# Editing an antibody Fv against CyaY

A glutamate on a strand of CyaY, the iron donor protein of Pajaroellobacter abortibovis, lies between the heavy (VH) and light (VL) chains of the antibody fragment followed here.

Target: MGRDMESIIYDRRVEDVFRRLDKGLEKVDCSLVDYNREEDVVKMTFRNGKQCVLNTRRAASQIWLAARAKGWHFSYDEASGQWIDGKHGRMELFSTIASIVQEESGLVLQWGE

Starting design: VH: QVQLVQSGAEVRKPGASVKVSCKASGDSFSESSFSWVRQAPGQGLEWMGGIILINGRTNYAQAFQGRVTITANESTSTAYMELSSLRSEDTAIYYCARHNVLNLGRDYWGAGTLVTVSS VL: DIQMTQSPSTLSASIGDRVTITCRASEGVSKGLAWYQQKPGKAPKLLIYKASKLKSGAPSRFSGSGSGTDFTLTISSLQPDDFATYYCQQYQNAPRTFGGGTKLEIK

Predicted structure:
């Protein structure tokens, strides 16, 4: 069985997410946010020892985020071109990460553009 | 402390399959990813594939796509690599490596399993 | 698959020398680059991860630098224990890939 078109599209969209995360976080002072990525898993560790973990759930076509004893399940929204978790009032992936980083480290992220 | 114990040396004929195991000790198995890396005599390291236990994702190097299967059993803390359609050039030492995706500085390797493919 | 080109393939040096080994990725891998040391008959041993972070317990004479596509491993003052083969590995994007290795020899 070859890969289907949905899997290919999902993989490309996830690659774009990781490229943007790397660009936005790789140069941040690691004493504020220690950003680590290994393949499709991201871990951010803050000074207080709290962690934010992001990983992919390919079978569900989602990106999962865990922080603050909470979990988000983002799905790609075709109309907006954004990754959205409807359970938390349609929170967008990058703004959610920025909110967590600001709360845990005080850093205000600029997502390039 | 983490230790990785690999299964013993194997001899196979061309066309057969081999399955190598890698039993991990210590805590944090579910935070691990496992890589399988081979090294033919006198040659460099070749990454074959791996499994990320946080999400169950497997990835394979293009050269092994379709011939290698990597699995893990969390209840026994054991990772497995199966290589099918063996050829003489598959004669190598096969290493398992355990990476902690939540602590990148924690990286552990097994002692290797010699697989010999000969007619 | 991202190709990792490592140079030189063999390096001869004397104890006390400063040595530099380079690794180039065919695509950007950000800081997702590790350096491994391997001695004959032994499994590889992690020295450096995230391009420049020294693994706990590794000698401070080892350092790494670089980001994106170009990376360097430096040994500031070569010791007898450092004669080995060194491999870079990118782990940012699956599948992971190793460089071809650099054999570091006495002389």

That glutamate is Glu38, first in an acidic run with Glu39 and Asp40. Binder residues always carry VH or VL, and all others belong to the target. Numbering is sequential along each chain, not by an antibody scheme. Every structure is modelled, and every outcome comes from a computed interface score rather than an experiment.

## Round 1: threonine in place of VH Ser33, serine in place of VL Gln92

VH Ser33 in CDR-H1 grazes Glu38, while VL Gln92 in CDR-L3 hydrogen-bonds to Asp22 and, through its backbone, to Arg37 and Glu39. Predicted affinity rises sharply, and both edits are kept.

VH Thr33 still grazes Glu38. VL Ser92 retains only the Arg37 bond, and VL Ser30 takes over Asp22. A smaller side chain may make room for this exchange, though neither edit is tested alone.

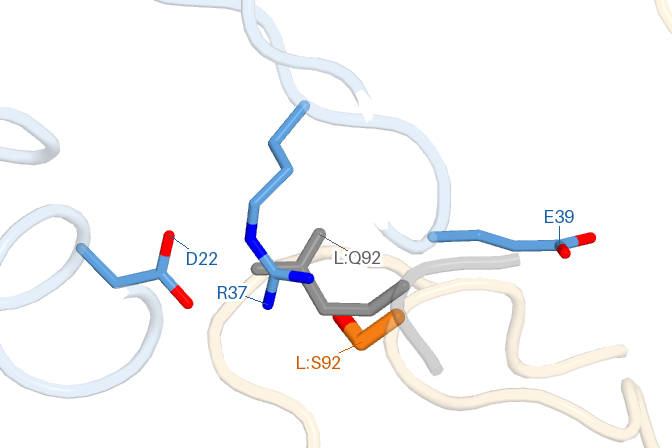
Serine (orange) in place of VL Gln92 (gray), with target Asp22, Arg37 and Glu39 in blue. These views use one predicted model apiece and draw its polar contacts as dashes; only those that persist from model to model count as bonds in the text.

## Round 2: aspartate in place of VH Gly56, asparagine in place of VH His99

VH Gly56 in CDR-H2 has no lasting contact, and VH His99 in CDR-H3 brushes Glu38. Computed binding goes up, making this the best design so far.

The new residues touch as little as the old. Lys43 trades a hydrogen bond with the VH Leu102 backbone for one with VH Asn103, but the contacts do not clearly explain the gain.

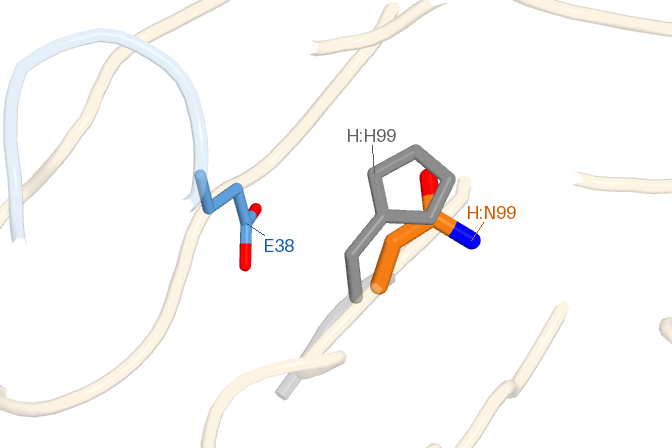
Asparagine in place of VH His99, beside Glu38.

## Round 3: methionine in place of VH Asn103, asparagine in place of VL Ser30

VH Asn103 hydrogen-bonds to Lys43, and VL Ser30 in CDR-L1 to the helix residue Asp22. The variant is inferior by the score.

VH Met103 only skims Lys43, and VL Asn30 rests against Asp22 and Glu26. Losing both hydrogen bonds may outweigh those gained elsewhere.

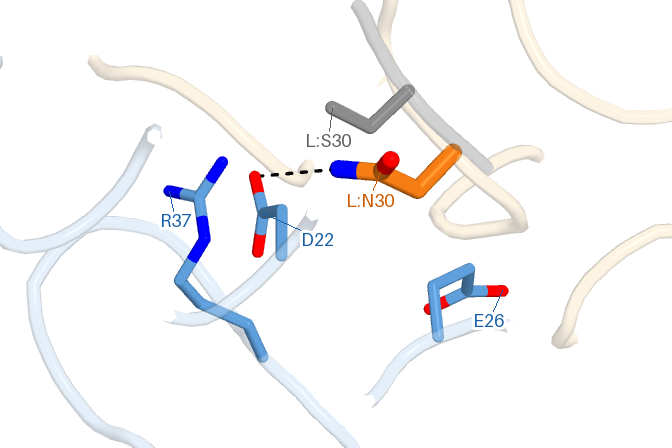
Asparagine in place of VL Ser30, with Asp22, Glu26 and Arg37.

## Round 4: glutamate in place of VL Lys50, aspartate in place of VL Tyr91

VL Lys50 in CDR-L2 forms a salt bridge with Asp34 and hydrogen-bonds to Tyr35 and Asn36. VL Tyr91 lies against Glu38 and pairs backbones with Glu39. Predicted binding is much weaker.

The model finds no reliable placement. Two new carboxylates facing an acidic strand probably repel it.

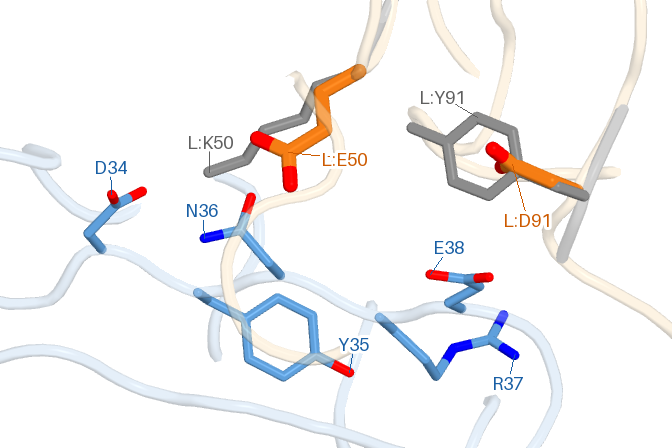
Glutamate in place of VL Lys50 and aspartate in place of VL Tyr91, overlaid on the earlier pose along Asp34 to Glu38.

## Round 5: arginine in place of VH Leu102, lysine in place of VL Ser30

VH Leu102 covers Asn36, Arg37, Glu38, Val41 and Lys43, while VL Ser30 bonds to Asp22. Predicted affinity falls steeply.

The binder docks differently, with VH Arg102 at Val108 and Gln110, and VL Lys30 paired with Asp34. Arginine may fit poorly where leucine lay beside the positive Lys43.

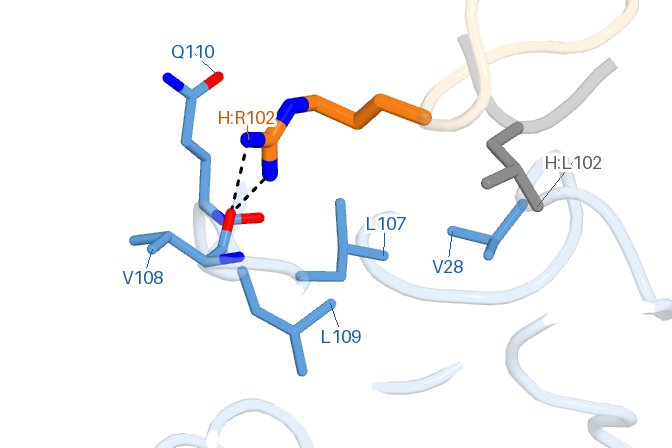
Arginine in place of VH Leu102, near Val108 and Gln110, with the old binder overlaid on the new pose.

## Round 6: tyrosine in place of VH Ile52, isoleucine in place of VH Val101

VH Ile52 in CDR-H2 leans on Glu39, and the VH Val101 backbone bonds to Glu38. Computed binding drops a long way.

VH Tyr52 gains a hydrogen bond to Glu39, but VH Ile101 hardly reaches Glu38, and VH Ile54 leaves target Asn55. The added bulk may keep these loops from seating.

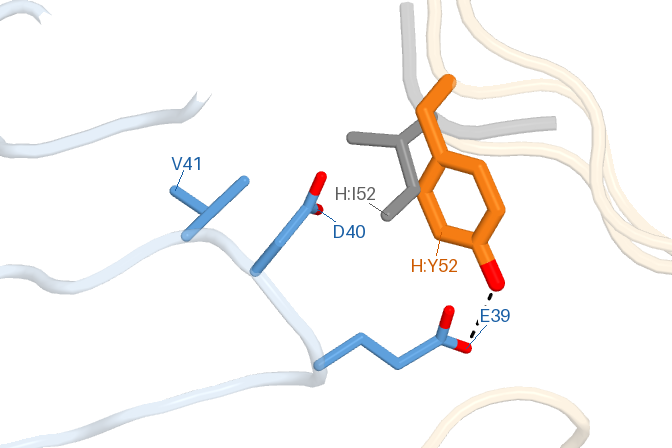
Tyrosine in place of VH Ile52, with Glu39, Asp40 and Val41.

## Round 7: glutamine in place of VH Thr33, serine in place of VL Arg96

In the best design so far, VH Thr33 hydrogen-bonds to Glu38, and VL Arg96 in CDR-L3 forms salt bridges with Glu38 and Glu39. Predicted binding is greatly reduced.

The pose shifts, VH Gln33 touches Glu38 without bonding, and VL Ser96 has no stable contact. Leaving both glutamates without their positive partner is the likely cost.

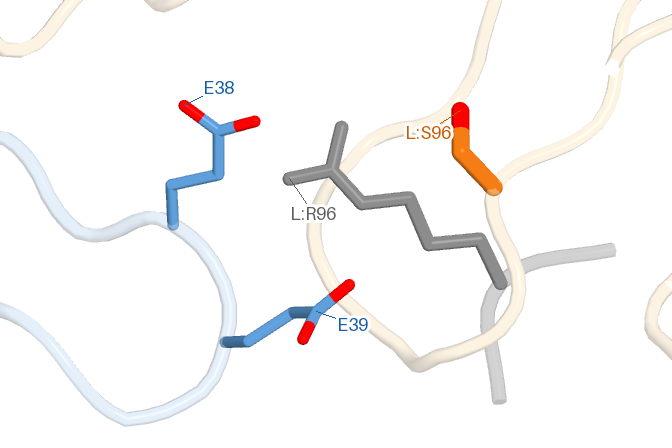
Serine in place of VL Arg96, with Glu38 and Glu39.

## Round 8: phenylalanine in place of VH Ile52, alanine in place of VH Ile54, proline in place of VL Arg96

VH Ile52 touches Glu39, VH Ile54 meets target Asn55 and Arg57, and VL Arg96 bridges the two glutamates. By the score, this design is far inferior.

No dependable pose emerges. Proline removes the charge and may distort its loop, though the VH edits could also contribute.

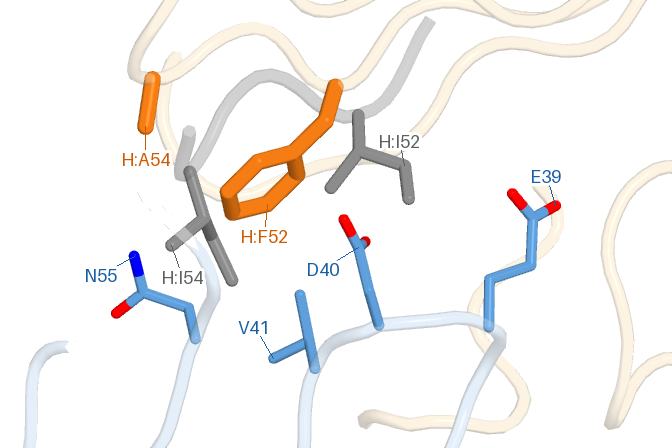
Phenylalanine in place of VH Ile52 and alanine in place of VH Ile54, overlaid on the earlier pose near target Glu39, Val41 and Asn55.

## Round 9: histidine in place of VH Arg57, tyrosine in place of VH Leu102

VH Arg57 pairs with Asp40 while lying against the like-charged Arg58, and VH Leu102 covers the strands around Val41. Predicted affinity plunges.

The placement is too uncertain to read. Histidine, mostly neutral, would give up the salt bridge, and tyrosine may crowd the strands.

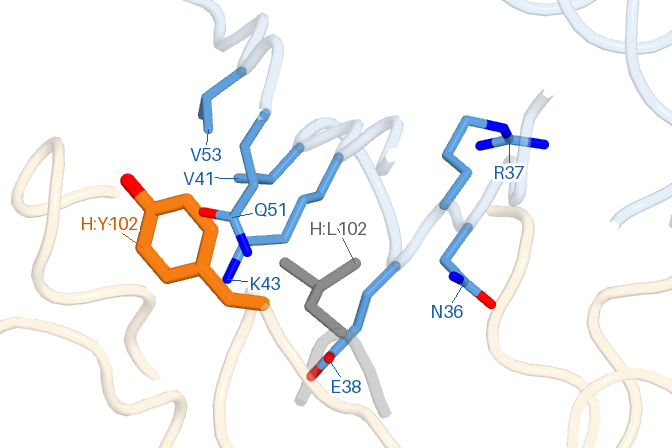
Tyrosine in place of VH Leu102, overlaid on the earlier pose near Asn36, Val41 and Lys43.

## Round 10: leucine in place of VL Tyr49, lysine in place of VL Ser92

The framework residue VL Tyr49 has no regular target contact, and the VL Ser92 backbone bonds to Arg37. Computed binding goes down markedly.

VL Leu49 also stays clear. VL Lys92 gains a backbone bond to Glu39 but brings positive charge against Arg37, and VL Ser30 loses its Asp22 bond. Repulsion and crowding are plausible causes.

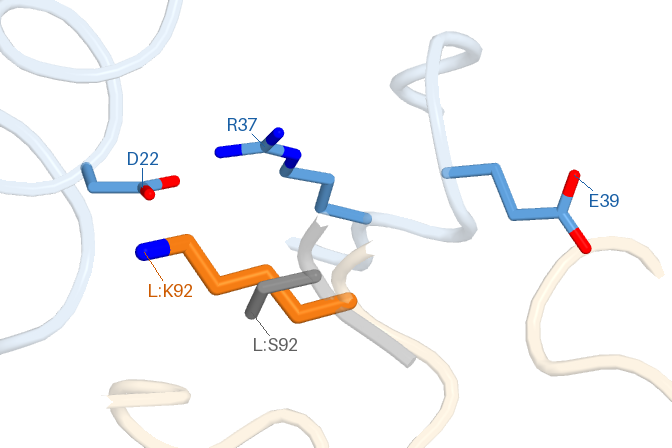
Lysine in place of VL Ser92, with Asp22, Arg37 and Glu39.

## Round 11: serine in place of VH Thr33, aspartate in place of VH Gly105, tyrosine in place of VL Asn93

VH Thr33 bonds to Glu38, VH Gly105 has no persistent contact, and VL Asn93 brushes Arg37. Predicted binding is stronger, and all three edits carry forward.

VL Tyr93 reaches the helix residue Glu15, while VH Asp105 stays off the target. VH Ser33 keeps the Glu38 bond, and VH Asn99 adds another. VH Leu102 loses some packing but regains its Lys43 bond. The wider footprint may help, though no edit can be credited alone.

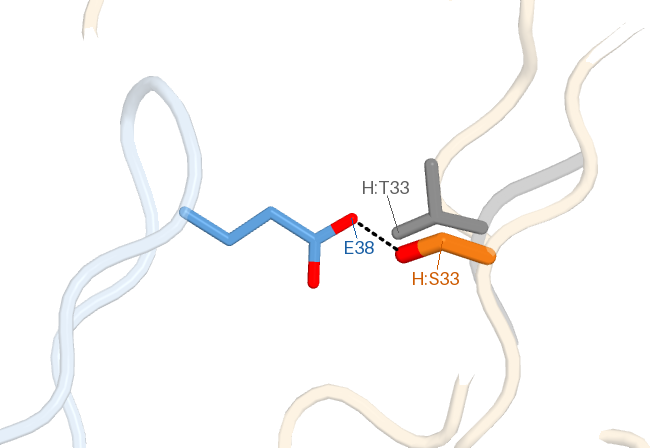
Serine in place of VH Thr33, beside Glu38.

## Round 12: glutamate in place of VL Ser92, lysine in place of VL Ala94

VL Ser92 bonds to Arg37, and VL Ala94 sits against Glu39. Predicted affinity falls far below that of the best design so far.

The binder slides, leaving VL Glu92 near the like-charged Asp34 and VL Lys94 grazing Ser31. VH bonds to Glu38 and Asp40 disappear. This stretch of CDR-L3 may lack room for long, charged side chains.

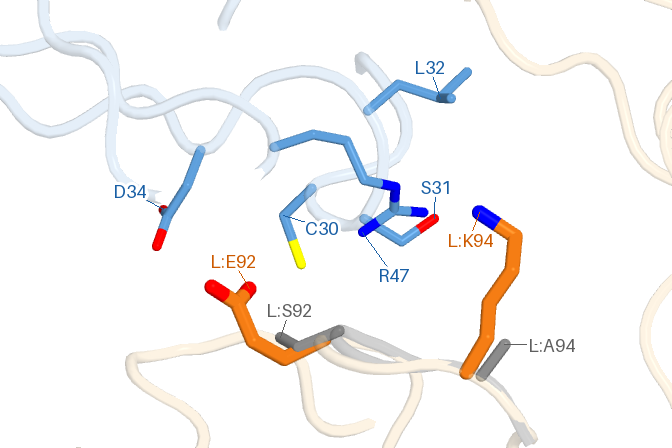
Glutamate in place of VL Ser92 and lysine in place of VL Ala94, near Cys30, Ser31 and Asp34, with the old binder overlaid on the new pose.

## Round 13: histidine in place of VH Asn99, arginine in place of both VL Tyr91 and VL Tyr93

VH Asn99 bonds to Glu38, VL Tyr91 meets Glu38 and Glu39, and VL Tyr93 rests on Glu15. Predicted binding is reduced.

VH His99 keeps its bond and VL Arg91 adds a salt bridge to Glu38, but VL Arg93 makes only glancing contacts. VH Ser33 and VL Ser30 lose their hydrogen bonds. The extra charge apparently cannot repay these losses.

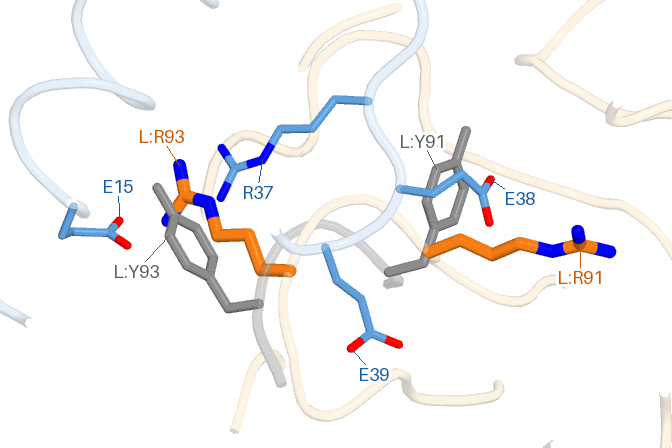
Arginine in place of both VL Tyr91 and VL Tyr93, with Glu15, Arg37, Glu38 and Glu39.

## Round 14: leucine in place of VH Ile52, threonine in place of VH Asn103, aspartate in place of VL Ser30

VH Ile52 contacts Glu39 and Val41, VH Asn103 now only skims Lys43, and VL Ser30 bonds to Asp22. Computed binding goes down heavily.

VH Leu52 loses Val41, and VH Thr103 drifts off the target. VL Asp30 pairs with Arg37 but sits against Asp22, so repulsion may compound poorer packing.

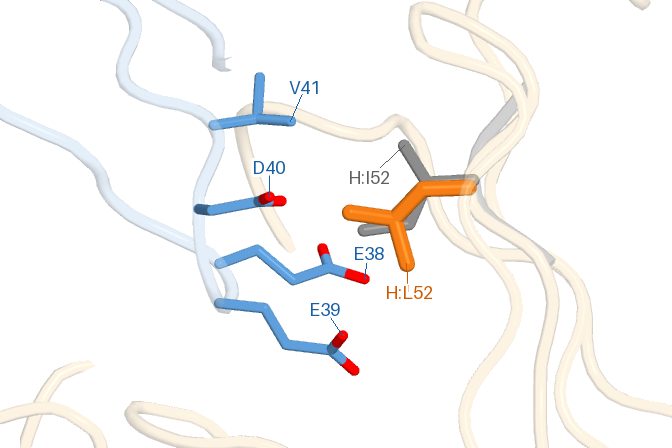
Leucine in place of VH Ile52, with Glu38 to Val41.

## Round 15: glutamine in place of VH Asn99, proline in place of VL Ser92

VH Asn99 hydrogen-bonds to Glu38, and the VL Ser92 backbone to Arg37. The pair proves much inferior by the score.

VL Pro92 keeps that bond and adds one to Glu39, but VH Gln99 scarcely meets Glu38. Bonds from VL Ser30 to Asp22 and VL Lys50 to Asn36 also vanish. The lost side-chain bonds seem to matter more than the new contacts.

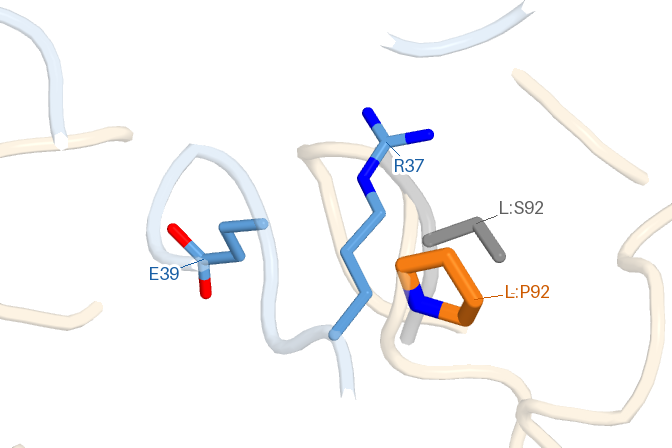
Proline in place of VL Ser92, with Arg37 and Glu39.

## Round 16: asparagine in place of VL Ser30, arginine in place of VL Lys50

VL Ser30 bonds to Asp22, while VL Lys50 engages Asp34, Asn36 and the Tyr35 backbone. Predicted binding is weaker.

VL Asn30 holds the Asp22 bond this time, but VL Arg50 keeps only the Asp34 salt bridge. Lysine's compact amine probably fits this strand better than arginine's broad, flat tip.

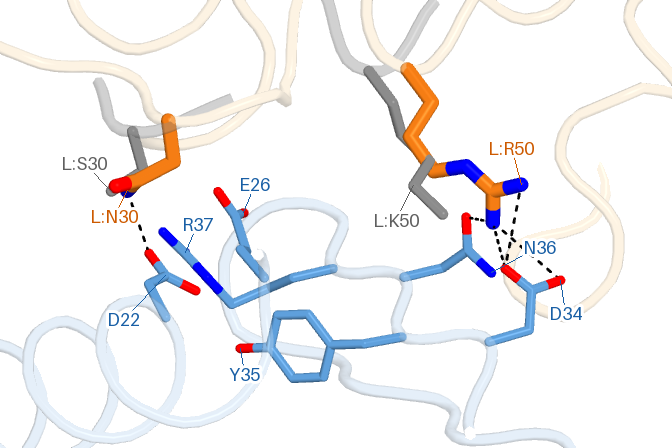
Asparagine in place of VL Ser30 and arginine in place of VL Lys50, with Asp22, Asp34, Tyr35 and Asn36.

## Round 17: tyrosine in place of VH Arg57, methionine in place of VL Arg96

VH Arg57 forms a salt bridge with Asp40, as VL Arg96 does with Glu38 and Glu39. Predicted affinity falls sharply.

VH Tyr57 still lies against Arg58, and VL Met96 against both glutamates, but the salt bridges are gone. Packing alone seems a poor substitute for charge here.

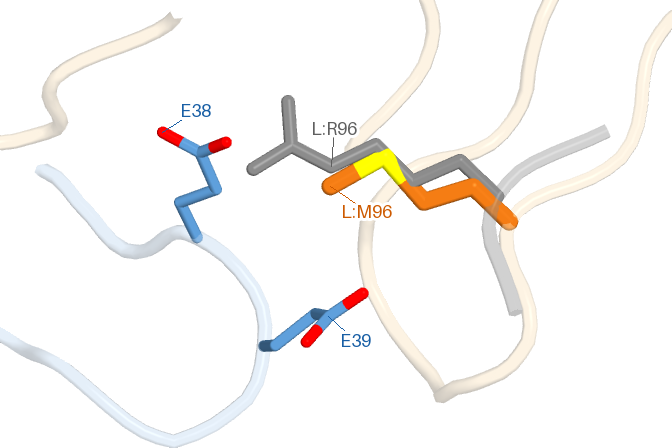
Methionine in place of VL Arg96, with Glu38 and Glu39.

## The resulting design

The round 11 design is the best overall, with a confidently modelled interface and far stronger predicted binding than the start. It carries VH Asp56, VH Asn99, VH Asp105, VL Ser92 and VL Tyr93, with VH Ser33 restored.

Final design: VH: QVQLVQSGAEVRKPGASVKVSCKASGDSFSESSFSWVRQAPGQGLEWMGGIILINDRTNYAQAFQGRVTITANESTSTAYMELSSLRSEDTAIYYCARNNVLNLDRDYWGAGTLVTVSS VL: DIQMTQSPSTLSASIGDRVTITCRASEGVSKGLAWYQQKPGKAPKLLIYKASKLKSGAPSRFSGSGSGTDFTLTISSLQPDDFATYYCQQYSYAPRTFGGGTKLEIK

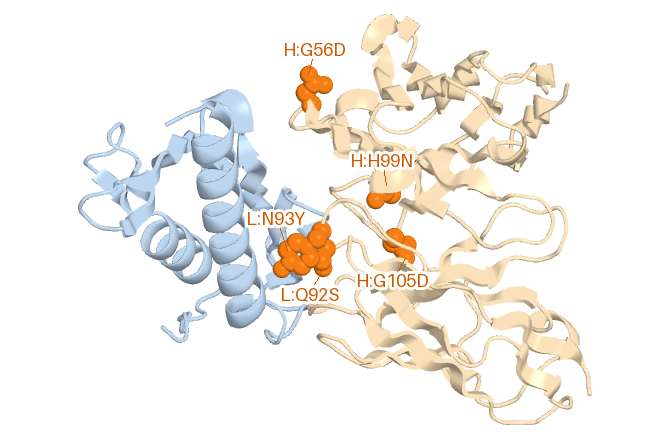
The final complex, with the target pale blue, the binder pale orange and side chains that differ from the start as orange spheres.

## What this target wants from a binder

The predictions favor precisely placed positive charge: VL Arg96 at Glu38 and Glu39, VL Lys50 at Asp34, and VH Arg57 at Asp40. They also favor short hydrogen-bonding side chains, with VH Ser33 and VH Asn99 at Glu38, VL Ser30 at Asp22, and a small VL Ser92 beside Arg37.

For packing, they prefer aliphatic VH Ile52 near Val41 and VH Leu102 near Lys43, with aromatic VL Tyr91 on Glu38 and VL Tyr93 on Glu15. Since edits always came in groups, each preference is an inference.

The predictions disfavor acids facing Asp22, Asp34 or Glu38, extra bulk at VH positions 52 and 102, and long or charged side chains at VL position 92. They also weigh against trading salt bridges for packing, or adding positive charge at the expense of existing hydrogen bonds.